Engineer: The target is TonB from Enterobacterales, possibly just one domain, and the binder is a 67-residue minibinder.

Target sequence: MVKSLLFWAVLLITACSNQTNNQNSAIPKQLIVTAPAYPAYAAANRITGYVKFDYDVGADGKVSEMRIIDSKPRFLFEDAVVKAVSQWRFENNKPYHGLHKSVFFRINYDPGMNKITKVLR

Starting binder: PTPEEAEDEAIYRGALRFQLKTGEKTKREAEAHLLFGLRSIPSPARRRRYRAIFRQVVREVEAEARQ

What is the site like?

Analyst: It centres on a target loop containing P73, R74 and F75. Around it lie Y41, L76, E78, D79, V82 and K83 in helices, and E65, I68 and K72 in strands. Nothing here is measured: the structures and outcomes all come from structure prediction.

Engineer: The first round is Y50→F in the binder's third helix. How does it affect binding?

Analyst: Favourably: predicted binding improves, and the change stays. The tyrosine lies against target F75, while phenylalanine meets both F75 and R74. The hydroxyl has no evident partner on the target, so a plain ring may fit more easily.

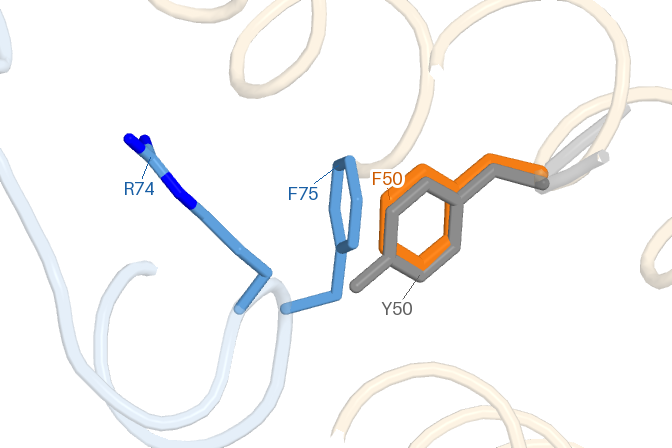
Y50→F beside target R74 and F75, with the old side chain gray, the new one orange and target residues blue. In every panel, a dashed line is a polar contact in that particular model; some don't hold up in repeat predictions, and the text doesn't count them.

Engineer: Suppose I'm considering ordering F18→I + F50→L. Is it better or worse than the best design so far?

Analyst: Far worse; predicted binding drops. In the first helix, position 18 keeps target Y41 but loses target A40. Leucine at 50 keeps target F75 but loses R74. Both changes trade a ring for a smaller side chain, and their effects can't be separated.

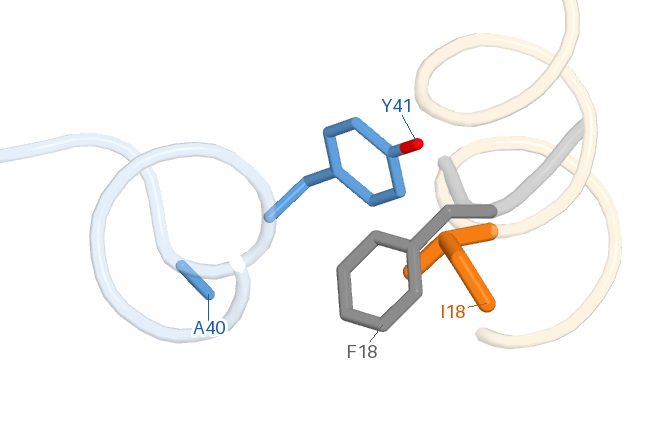
F18→I with target A40 and Y41.

Engineer: Is E4→D + F18→Q + S40→T + I41→V a stronger or weaker binder?

Analyst: Weaker, as modelled. Binder D4 preserves the salt bridge to target K72, and T40 still hydrogen-bonds to target R74. However, Q18 loses target A40, T40 loses target I68, and V41, in the loop after the second helix, loses target F75. Reduced nonpolar contact is a plausible cause.

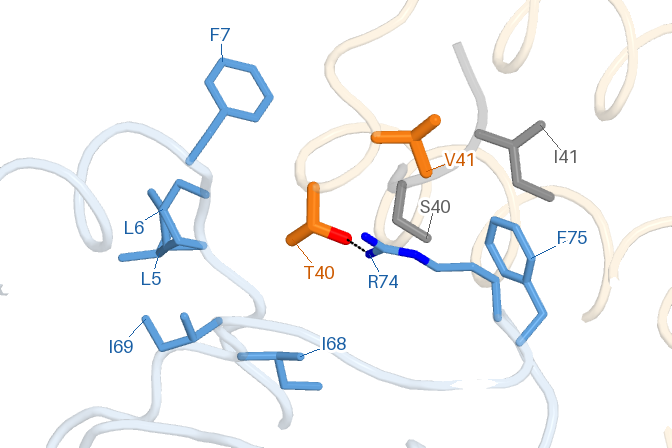
S40→T and I41→V near target I68, R74 and F75.

Engineer: What is the effect of A15→Y, in the first helix?

Analyst: Neutral: predicted binding is essentially unaltered, so alanine stays. Alanine touches only target Y41; tyrosine adds a backbone hydrogen bond there and reaches F75 and L76. Losses elsewhere, including binder D8's salt bridge to target K72, may offset that.

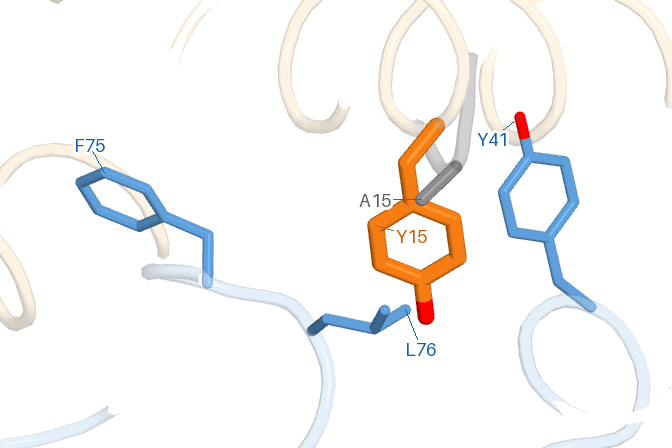
A15→Y with target Y41, F75 and L76.

Engineer: Would D8→F + I11→L + L34→R + F36→Y be a better or worse order?

Analyst: Far worse in the prediction, which cannot place the binder reliably, so the new contacts are unknown. Beforehand, binder D8 pairs with target K72, I11 touches target P73, L34 meets target F75, and F36 covers target I68 and V82. Removing a salt bridge while putting charge beside an aromatic ring could be costly.

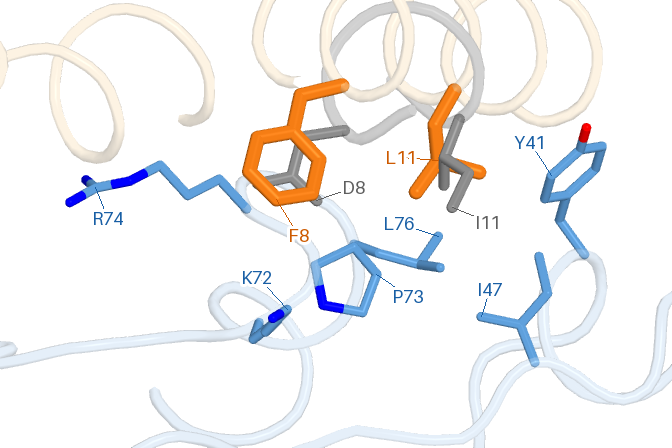
D8→F and I11→L near target K72, P73 and R74.

Engineer: Is H33→F + S40→A, both in the second helix, stronger or weaker?

Analyst: Stronger by prediction, and both changes carry forward. Phenylalanine gives up histidine's hydrogen bond to the backbone of target F75 but still lies along F75, E78 and D79. Alanine drops serine's hydrogen bond to target R74 and keeps I68. Those bonds appear dispensable, perhaps because they barely repay the cost of shedding water.

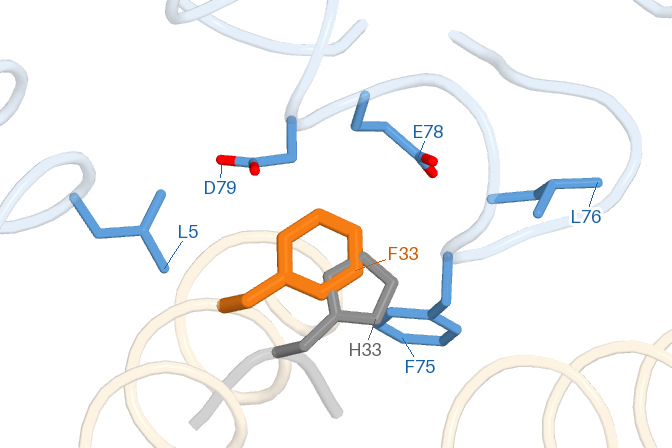
H33→F with target F75, E78 and D79.

Engineer: How would you characterise F33→W + F36→W?

Analyst: Neutral, with computed binding about unchanged, so the phenylalanines remain. Binder W33 leaves target F75 and E78, keeps D79 and gains V82. Binder W36 covers target I68 and V82 as before. The bigger rings seem to fit without adding anything.

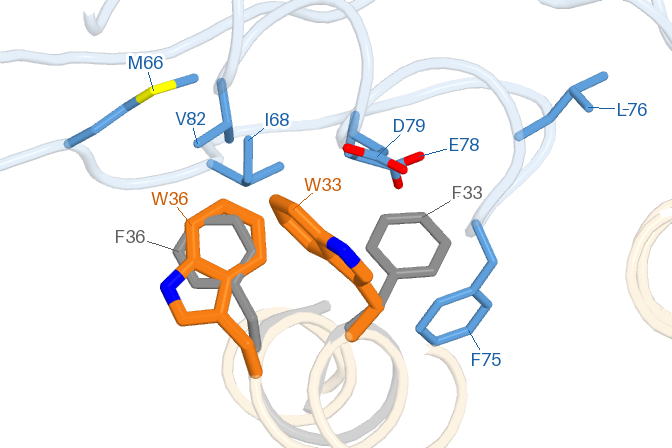
F33→W and F36→W near target I68, F75, D79 and V82.

Engineer: Does E4→Y + F33→Y + L34→N + R46→M bind better or worse?

Analyst: Far worse, the prediction says. Binder Y33 adds hydrogen bonds to target E78 and the nearby backbone, and M46 removes a positive charge near target R74. But Y4 forfeits the salt bridge to target K72, and N34 only grazes target F75, which leucine covers. The polar gains apparently don't compensate.

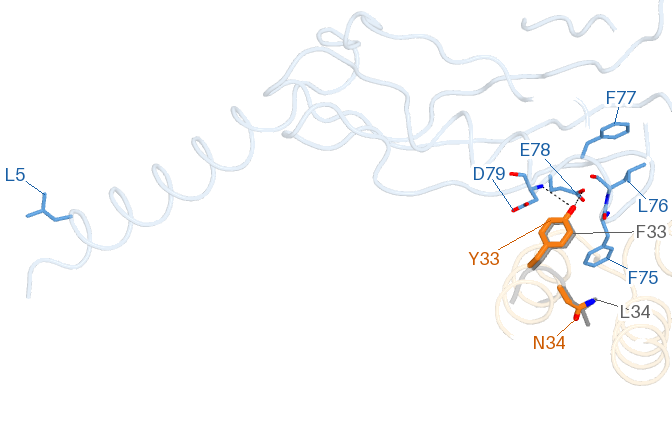
F33→Y and L34→N near target F75, L76, E78 and D79.

Engineer: Is E29→K, in the second helix, stronger or weaker?

Analyst: Weaker, as predicted. Neither side chain has a lasting contact with the target, so the contacts don't explain this result.

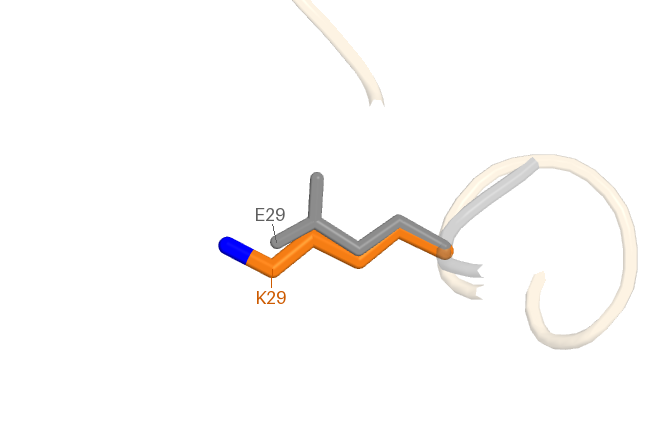
E29→K, with the old binder laid onto the new pose and no target residue close enough to draw.

Engineer: What does A15→Y + E31→R + L35→R + G37→L do to binding?

Analyst: It is favourable: predicted binding improves, making this the best design so far. In the second helix, glycine at 37 only brushes target F75, whereas leucine rests against F75 and E78. Binder Y15 keeps target Y41 and adds L76, while neither arginine steadily touches the target. Binder D8 also gains a hydrogen bond to target R74's backbone, and I11 reaches target L76. This round alone can't assign the credit.

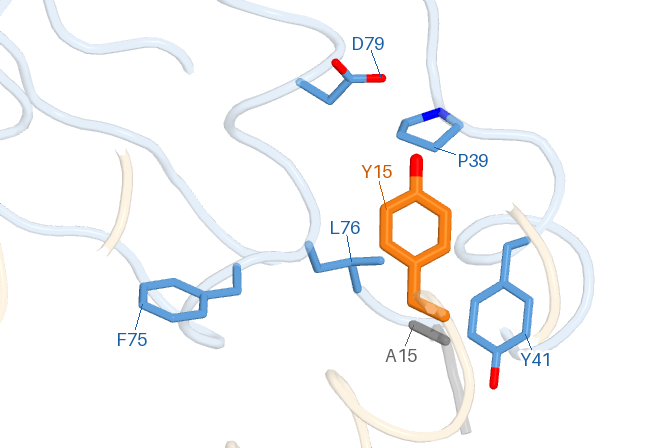
A15→Y near target P39, Y41, F75 and L76.

Engineer: As a candidate to order, is I41→T + F50→W better or worse?

Analyst: Worse; expected binding falls. Binder I41 rests against target R74 and F75, while threonine scarcely reaches F75. Tryptophan at 50 keeps F75 and adds R74, but binder D8 loses its bond to R74's backbone. The extra ring area may not make up for those losses.

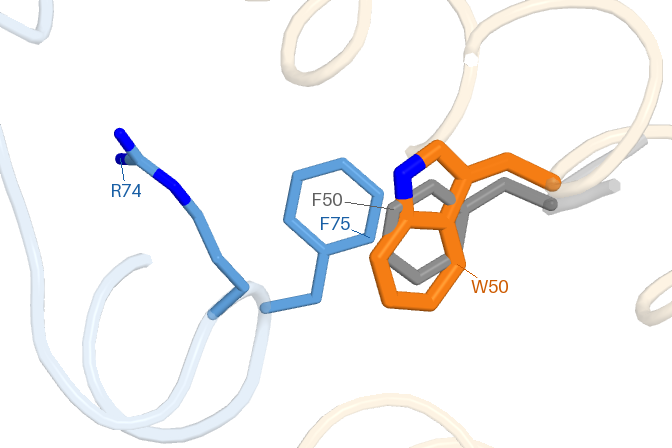
F50→W with target R74 and F75.

Engineer: Is L37→I stronger or weaker?

Analyst: Much weaker in the prediction, although both isomers touch target F75 and E78. Binder D8 loses target R74, and binder I11 loses target L76. Isoleucine branches closer to the backbone, which may shift how the helices sit on the target.

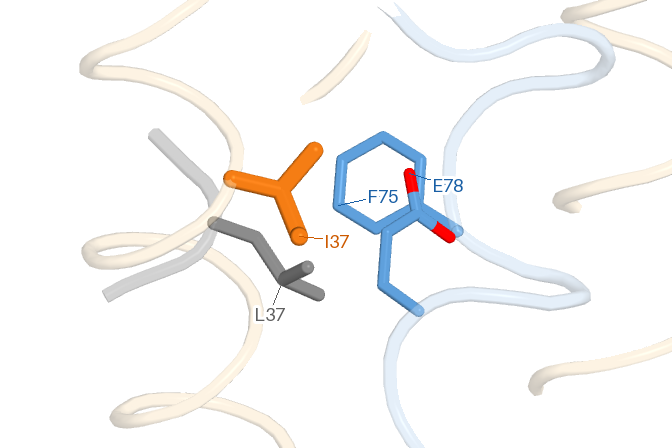
L37→I with target F75 and E78.

Engineer: What is the effect of G14→I + Y15→F, in the first helix?

Analyst: Strongly unfavourable: modelled binding suffers. Isoleucine at 14 presses against target Y41, which glycine only skims, while phenylalanine at 15 keeps target L76 but loses Y41. Crowding at 14 or the missing hydroxyl at 15 could be responsible.

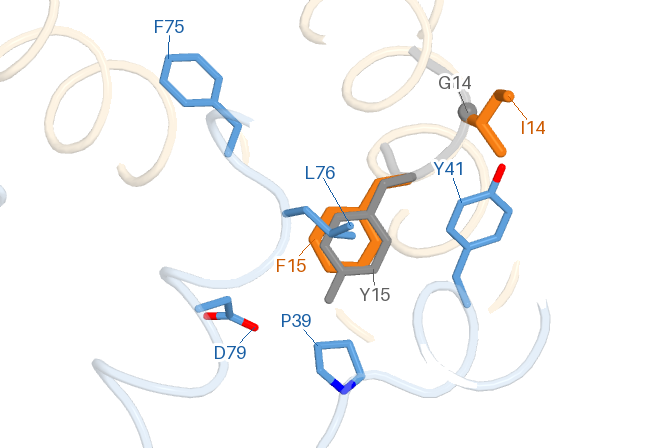
G14→I and Y15→F near target P39, Y41 and L76.

Engineer: Would F18→V be better or worse to order?

Analyst: Neither; it's predicted to be about the same, and phenylalanine stays. Both side chains touch target Y41. Binder F18 no longer reaches target A40 in this design, so its ring may have little left to offer.

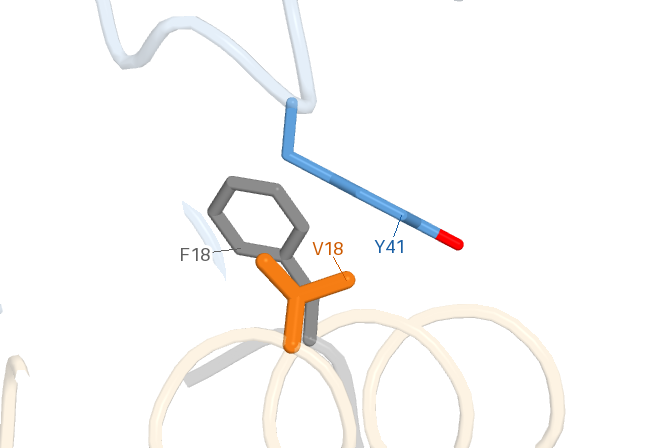
F18→V with target Y41.

Engineer: Is I41→Y, in the binder's loop, stronger or weaker?

Analyst: Far weaker, as computed. Tyrosine retains isoleucine's contacts with target R74 and F75 and even adds a hydrogen bond to R74. The contacts don't explain the drop, though the long, rigid ring may fit this spot poorly.

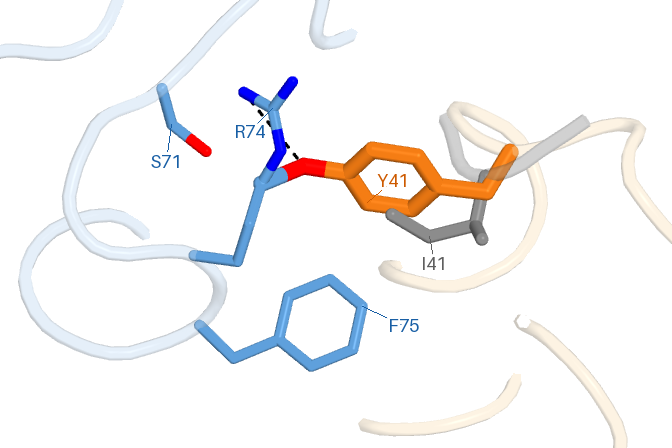
I41→Y with target S71, R74 and F75.

Engineer: How does E24→R + F36→E + L37→M + L38→I affect binding?

Analyst: Very unfavourably, by prediction. Binder loop residue 24 escapes the like charge of target D79 but loses its salt bridge to target K83. Glutamate at 36 abandons target I68 and V82, a nonpolar patch ill suited to charge. Methionine at 37 keeps target F75 and E78 and adds I68, while isoleucine at 38 largely loses F75. Any of these could contribute.

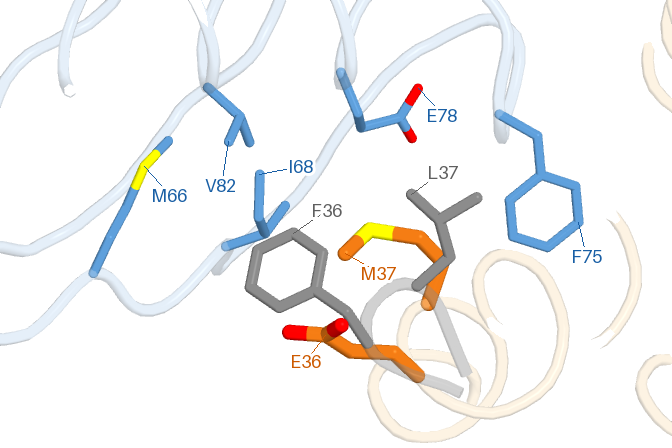
F36→E and L37→M near target I68, F75, E78 and V82.

Engineer: And L37→G: better or worse?

Analyst: Far worse; predicted binding drops sharply. Glycine loses target E78 and only brushes F75, and binder D8 and I11 again lose target R74 and L76. This isolates leucine's contribution to the earlier combined change. With the isoleucine result, it suggests that both filling this space and the filler's shape matter.

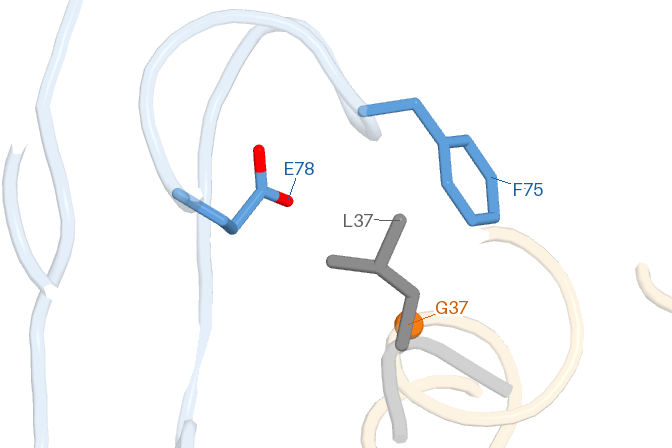
L37→G with target F75 and E78.

Engineer: Which design is best overall?

Analyst: The one carrying A15→Y + E31→R + H33→F + L35→R + G37→L + S40→A + Y50→F. It is predicted to bind far better than the start, with a confidently modelled interface.

Final binder: PTPEEAEDEAIYRGYLRFQLKTGEKTKREARAFLRFLLRAIPSPARRRRFRAIFRQVVREVEAEARQ

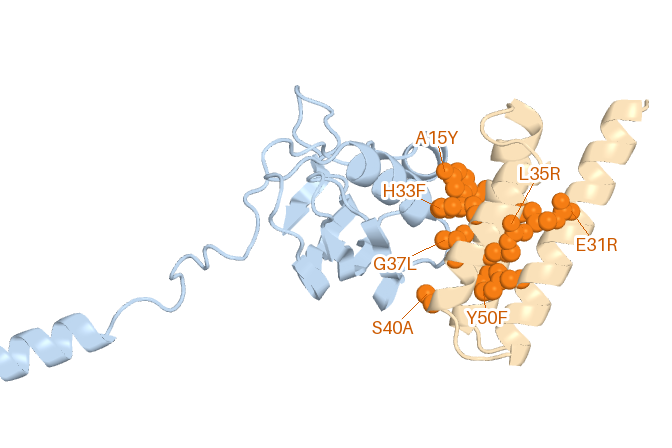
The whole final complex, with the target pale blue, the binder pale orange and side chains that differ from the start as orange spheres.

Engineer: So what does this target want from a binder?

Analyst: The predictions favour a largely nonpolar cradle for target F75, built from binder Y12, L34, L37, L38, I41 and F50. The clearest single-position evidence supports leucine at 37, isoleucine over tyrosine at 41, and phenylalanine over tyrosine at 50.

They also favour aromatic rings at binder 33 and 36, over target D79, V82 and I68, with alanine at 40 beside I68. Binder I11 and Y15 cover target L76, although tyrosine alone brings no predicted gain, and position 18 accepts valine against target Y41. Around the edge, the best design pairs binder D8 with target R74's backbone, and binder E24, K25 and R39 with target K83, D79 and E65 respectively.

The predictions argue against glycine or isoleucine at binder 37 and lysine at 29. Less certainly, since these come in combinations, they disfavour polar or charged side chains at 34 and 36, smaller ones at 41, and bulk at 14. Extra hydrogen bonds are no guarantee of better predicted binding here, where a close nonpolar fit seems to matter more.